The target is a GCN5-related N-acetyltransferase from Microcella alkaliphila. The site spans mostly its strands, with neighbouring loops and a little helix.

Target sequence: MTYEVRTATAGDATVPTQRIAVAERDAEIIGFASSGPPLDESDRATGAGRQLYTLYVLAEHHGTGIGQQLLDAVVTDEDDTVRWVAKRNPRAQAFYRRNGFRFDGTVKPDDRVPTFLEARMVRIAE

The starting design is a 73-residue minibinder: MKVRKLTKAELSALEEVRDLLAENGFDPEFFYKLSEESEDSFSKNLYRFMAKMIEKYKNGDIVIDDFPFHFFQ

Here is the predicted structure of the unmutated complex.
């Protein structure tokens, strides 16, 4: 978690800071996660104050609980969070569903590869 | 295995990787070479991790939402 890299700004309450975590095994980096403020007005309109930008674990380390630890390092139970997930990635979708994320019905083509569809998931803190 | 926060020095190294990706594109050999030349343990490991991610992305071994397009916001 990267709360300490937050820039000193007067009235520091308008935008959540980025949080970044790495996963390591034997001094090797095997995974990475980052979160921060929603990037798009439509994502902000969900009411979520945080977006999970990246969560990646090398395939060799899937199923080890590292993905969960990375998610918990960058998103707390108090964060209303949005995540865009590839429609063709059922493993990632299942992971987010187990973590309280639910599809909100929004689907879009990826900005960089338009034939690739992404679906938005949202987790609302209780 | 261990998940941890980055130090300020490590965050600086991460920001440098973002700039290197923008300037040098998606070339895994570039990052493998940087890893071999680095004496700093974190930077060495970070560059190698980046090279592995680039290889998997170019080979089609990872889906688009696994590659960190917003890696450094």
């Amino acid at each position: 978690m990267t709360y300490e890299v937050r820039t000193a700004t007067a009235g520091d309450a308008t935008v959540p800071t980025q949080r970044i975590a790495v996963a390591e095994r034997d001094a090797e980096i095997i995974g990475f996660a980052s979160s921060g403020p929603p990037l798009d007005e439509s994502d902000r309109a969900t009411g979520a104050g945080r977006q999970l930008y990246t969560l990646y674990v090398l395939a060799e380390h899937h199923g080890t609980g590292i993905g969960q630890q990375l998610l918990d390092a960058v998103v707390t139970d108090e964060d209303d969070t949005v995540r865009w997930v590839a429609k063709r990635n059922p493993r990632a979708q299942a992971f987010y569903r187990r973590n309280g994320f639910r599809f909100d019905g929004t689907v879009k083509p990826d900005d960089r590869v338009p034939t690739f569809l992404e679906a938005r998931m949202v987790r609302i803190a209780e | 295995m261990k998940v941890r926060k980055l130090t300020k020095a490590e965050l600086s190294a991460l920001e440098e990787v973002r700039d290197l990706l923008a300037e040098n594109g998606f070339d895994p050999e570039f990052f493998y070479k940087l890893s071999e030349e680095s004496e700093d343990s974190f930077s060495k490991n970070l560059y190698r991790f980046m090279a592995k991610m680039i290889e998997k992305y170019k080979n089609g071994d990872i889906v688009i939402d696994d590659f960190p397009f917003h890696f450094f916001q």

All structures and binding outcomes here are predictions, with no measured affinities behind them. Each round modifies the best design so far and is compared with it, and changes carry forward only when the result ranks higher.

Q: What do the binder changes K2Y and F49W do in round 1?

A: The design ranks lower. Originally, K2 makes a backbone hydrogen bond with target E24, and F49, in helix 3, lies against target I29, I30, G31, F32, Y56 and L58. The variant cannot be placed reliably. Tryptophan may be too bulky for that patch, but neither change is tested alone.

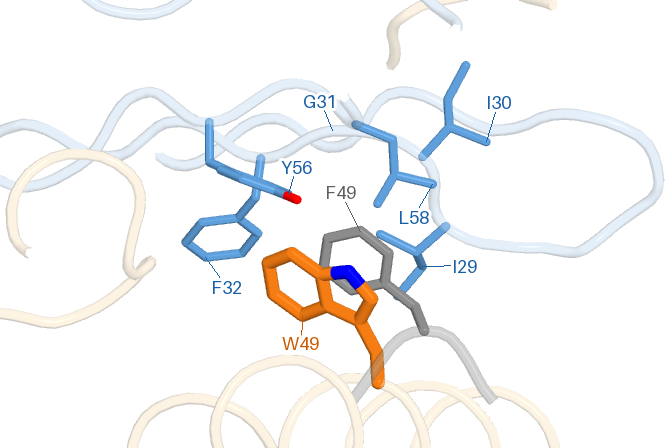
F49W is shown with the old side chain gray, the new one orange, and target I29, I30, G31, F32, Y56 and L58 blue. Dashes in these pictures mark polar contacts in a single prediction; the text counts only contacts that most of the models share.

Q: How do L11I and I64M fare in round 2?

A: Predicted affinity stays about the same. Either residue at position 11, in helix 1, only grazes target I20. The pose shifts, and loop residue 64 trades target D110 for the nonpolar V113 and F116 without evident benefit.

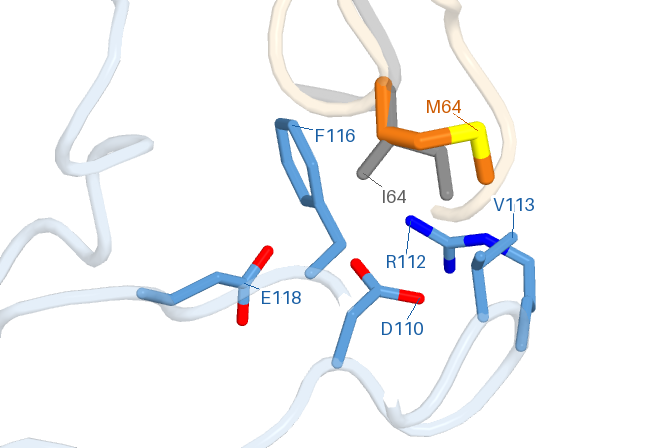
I64M is shown with target D110, V113 and F116.

Q: What follows from K8Q and F71L in round 3?

A: The ranking holds, though the pose moves. Position 8, in helix 1, has no lasting target contact before or after. Loop residue 71 still rests on target F32, suggesting that leucine can supply this hydrophobic contact.

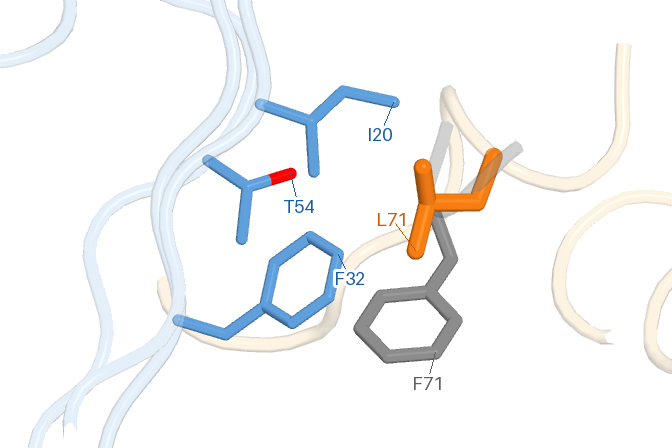
F71L appears beside target I20, F32 and T54.

Q: Round 4 pairs L14F with F49R. What happens?

A: The modelled interaction gets weaker, and no dependable pose emerges. Beforehand, L14 in helix 1 touches target I20 and F32, adjoining the patch under binder F49. A charge on this largely nonpolar surface is plausibly costly, although a larger residue at 14 could also crowd it.

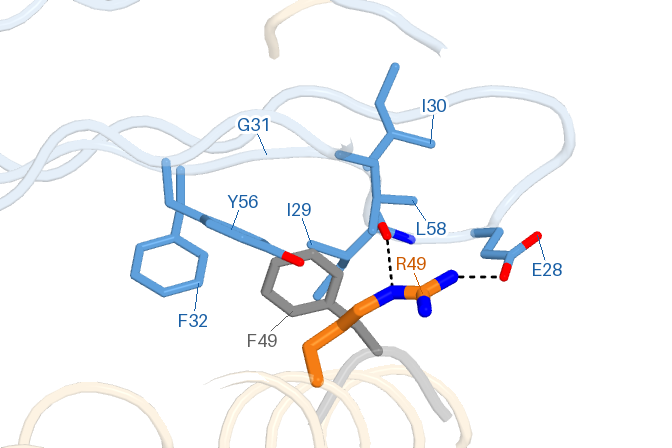
F49R is drawn with target I29, F32, Y56 and L58.

Q: Where do F71L and Q73T leave the design in round 5?

A: It ranks about level. L71 meets target I20 as well as F32, while the binder's terminal residue, 73, gives up its packing and backbone hydrogen bond with target Q18. These effects may be small or may cancel.

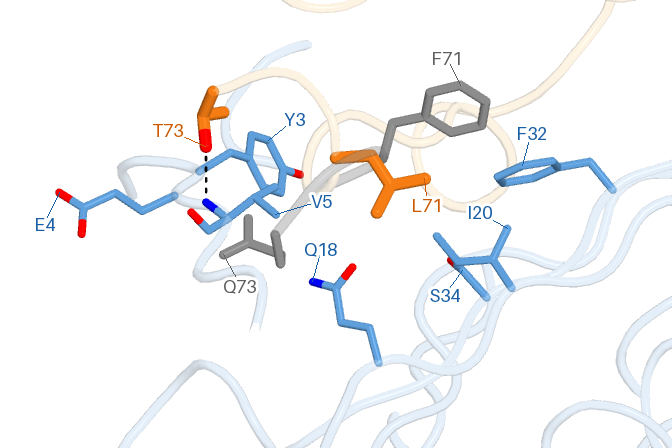
Q73T and F71L are shown with target Q18, I20 and F32, the old binder overlaid on the new pose.

Q: What comes of N45S and I62Q in round 6?

A: Predicted affinity increases, and both changes are kept. N45, in helix 3, hydrogen-bonds to the backbone of target A27. The shorter serine instead bonds to target E28 and the I29 backbone, packing against both residues. Loop residue 62 leaves target Y56 and makes a backbone hydrogen bond to N89.

The pose also shifts. Binder R48 replaces K52 in a salt bridge with target E28, and binder D66 approaches the like-charged target E118. A small hydroxyl may suit this stretch of strand, but serine cannot take sole credit.

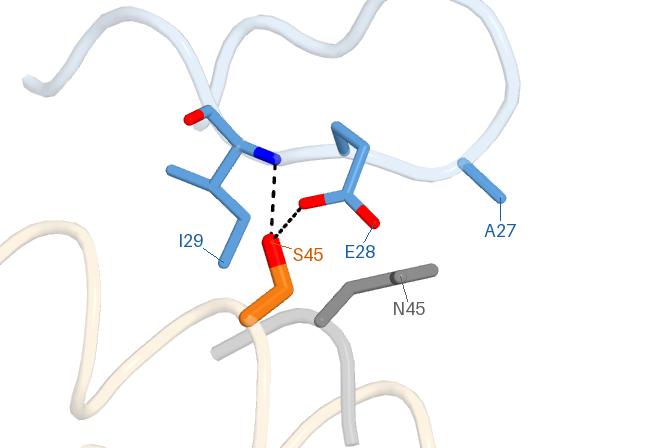
N45S appears with target A27, E28 and I29.

Q: How does the design respond to R4K and D66N in round 7?

A: It ranks higher, so both loop changes carry forward. K4 retains arginine's salt bridge with target E4 and backbone bond with T7, loses the bond with V5, and adds packing against R6. N66 gives up a salt bridge with target R83 but still touches it, and its hydrogen bond moves from the target's T54 backbone to that of Y53. Removing the negative charge near target E118 plausibly helps, though K4 may contribute.

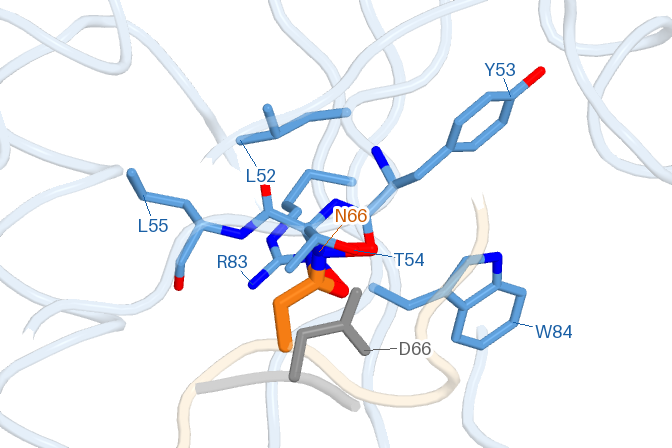
D66N is shown among target Y53, T54 and R83.

Q: What is the effect of F26Q and G60Y in round 8?

A: The modelled interaction is about as strong as before. Loop residue 26 loses its contact with target R112, and tyrosine at loop position 60 only brushes target F116, as glycine does. Elsewhere, binder V63 gains a contact while Y57 and Q62 lose some.

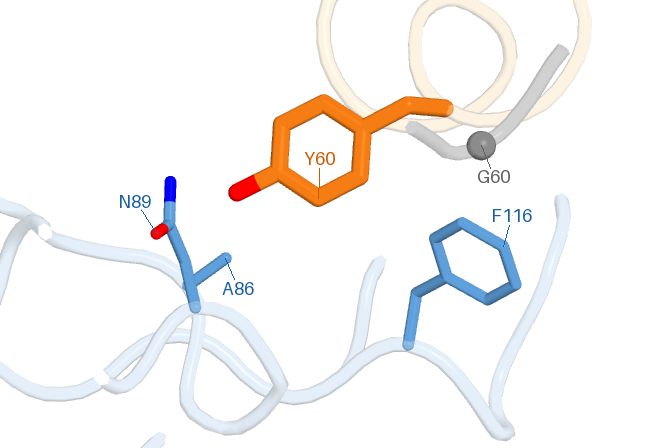
G60Y is drawn with target A86, N89 and F116.

Q: Round 9 introduces S45L and Q73I. How does it rank?

A: About the same. L45 loses serine's hydrogen bond to the target I29 backbone but lies against A27, E28 and I29. Residue 73, already touching target L39, adds V15, Y53 and a backbone bond to Q18. Extra packing may offset lost hydrogen bonding.

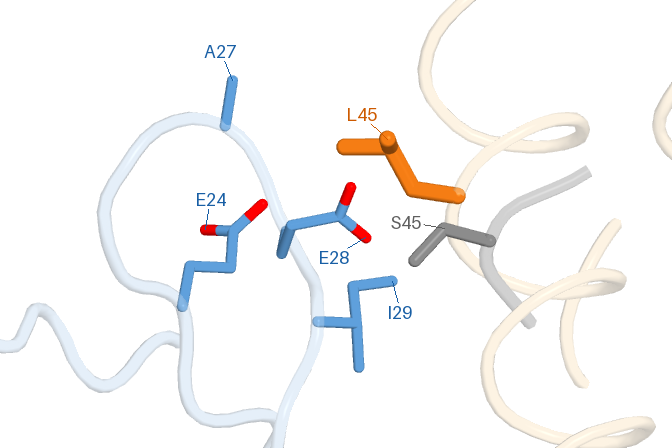
S45L appears beside target A27, E28 and I29.

Q: What do L6A and L46M bring in round 10?

A: Predicted affinity decreases. Loop residue L6 nestles against target R6, T7, A8 and V22, whereas alanine keeps only the backbone bond with T7. M46, in helix 3, retains target I29 and adds V22. The lost leucine packing is therefore the likelier cause.

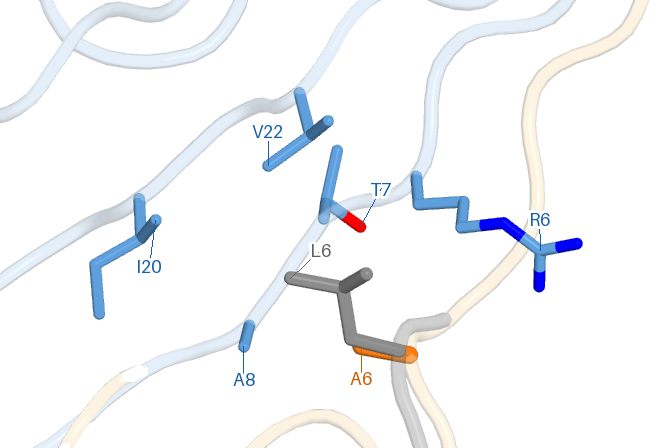
L6A is shown with target R6, T7, A8 and V22.

Q: How do M53V and K56E perform in round 11?

A: The modelled interaction gets stronger, and both helix 3 changes join the best design so far. V53 preserves methionine's contact with target Y56. Where K56 hardly reaches that tyrosine, E56 hydrogen-bonds to it and to the target A59 backbone, and packs against L58 and A59. Glutamate's ability to accept hydrogen bonds probably suits this spot, though valine's share is unknown. Binder P68 and F71 also gain contacts with target T54.

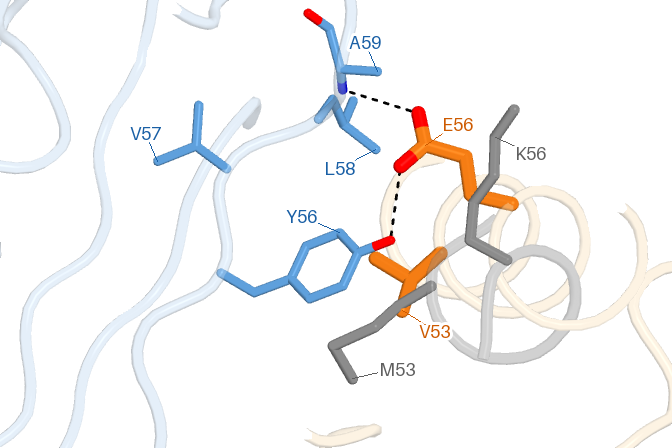
K56E and M53V appear with target Y56, L58 and A59.

Q: What happens with L6Y and S45M in round 12?

A: The design ranks far lower. Y6 keeps leucine's packing partners, but the backbone pairing with target T7 gives way to hydrogen bonds to the R6 and V22 backbones. M45 loses the bond to target I29 and touches the same residues as the tolerated L45. That comparison suggests the bulky tyrosine is the main problem, as does the loss of contacts by binder V3, L11 and L14.

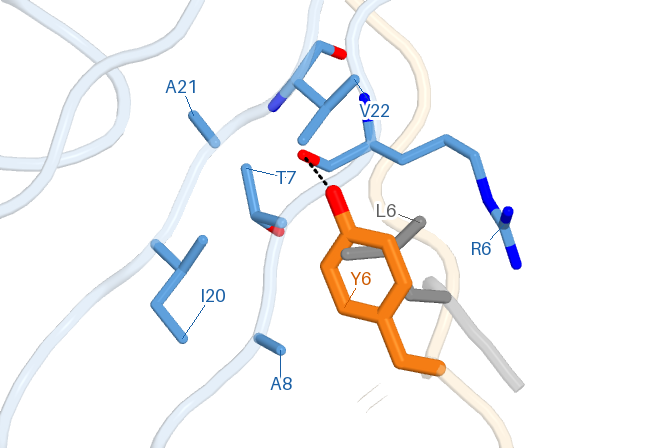
L6Y is drawn among target R6, T7, A8 and V22.

Q: Round 13 combines L6I and K52M. What results?

A: Predicted affinity is essentially unchanged. I6 preserves both leucine's packing and the backbone bond with target T7, consistent with a preference for medium aliphatic side chains. Residue 52, in helix 3, leans on target L58 with or without its charge.

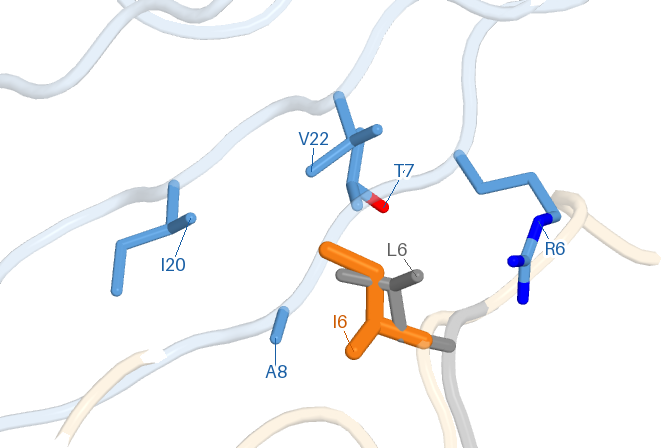
L6I appears with target R6, T7, A8 and V22.

Q: Where do P68F and Q73M place the design in round 14?

A: It stays about level. In the C-terminal loop, F68 loses proline's contacts with target T54 and Y56, while M73 keeps glutamine's with V15, Q18, L39 and Y53. New hydrogen bonds from binder Q62 to target Y56 and V57 may compensate.

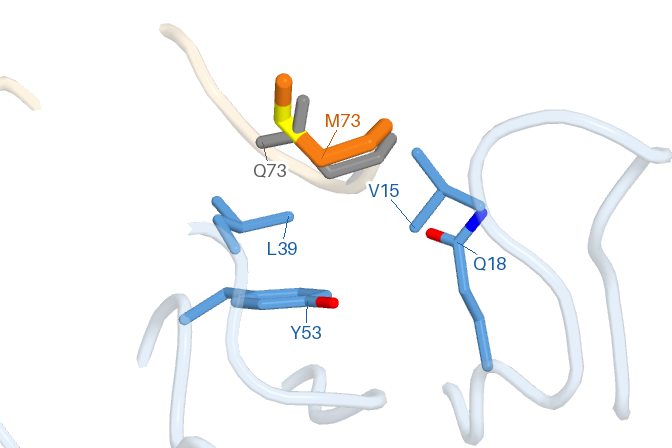
Q73M is shown with target V15, Q18, L39 and Y53.

Q: What do K5Y and F72T do in round 15?

A: They weaken the modelled interaction. Loop residue 5 only skims target R6 and T7 in either form. F72, in the C-terminal loop, covers target I20 and F32, whereas T72 offers just a backbone bond to Q18. Losing that hydrophobic cover is the more plausible explanation.

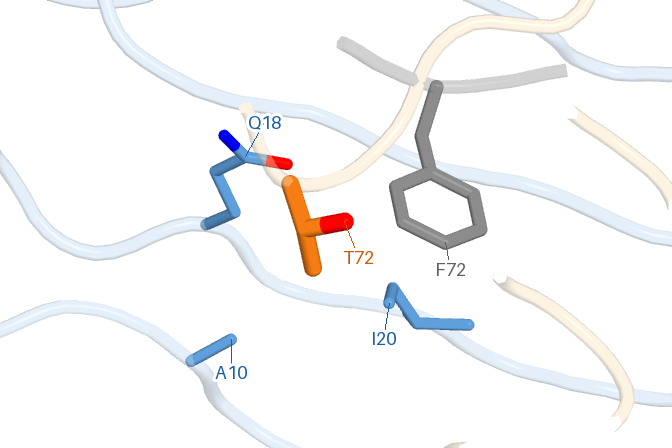
F72T is shown with target A10, Q18 and I20, the old binder overlaid on the new pose.

Q: How do H70D and F71M fare in round 16?

A: The ranking hardly moves. Loop residue D70 replaces histidine's hydrogen bond and packing with a salt bridge to the same target residue, R112. M71 keeps the contact with target F32 and the backbone bonds to S34 and T54. Binder D65 loses its salt bridge with target R83, perhaps cancelling any gain.

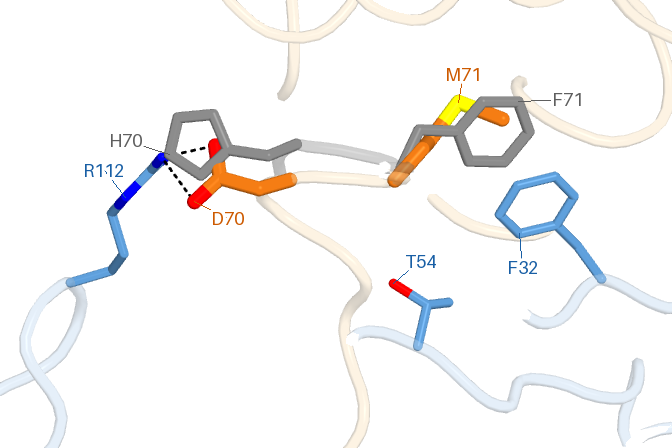
F71M and H70D appear with target F32, T54 and R112.

The best design overall comes from round 11 and carries R4K, N45S, M53V, K56E, I62Q and D66N. It ranks far higher than the start, and its interface is predicted with confidence.

Final sequence: MKVKKLTKAELSALEEVRDLLAENGFDPEFFYKLSEESEDSFSKSLYRFMAKVIEEYKNGDQVIDNFPFHFFQ

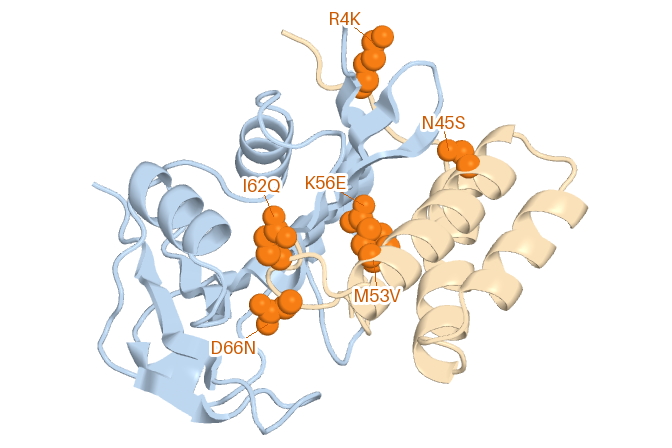
The final complex shows the target in pale blue and the binder in pale orange, with side chains that differ from the start as orange spheres.

Because changes come in pairs, preferences at single positions remain inferences. The predictions favor a hydrophobic core of contacts: leucine or isoleucine at binder position 6, its backbone paired with target T7, along with L14 on target V22 and F32, F49 across target I29 to F32, and F72 on target I20 and F32. Around these, they favor serine at 45 for the target I29 backbone, glutamate at 56 for target Y56 and A59, and neutral asparagine at 66 near target E118, accompanied by binder Q62, V53 and K4.

Binder position 71 accepts phenylalanine, leucine or methionine, and 73 tolerates varied side chains. The predictions argue against a tiny or bulky aromatic residue at 6, tryptophan or arginine at 49, and a small polar residue at 72.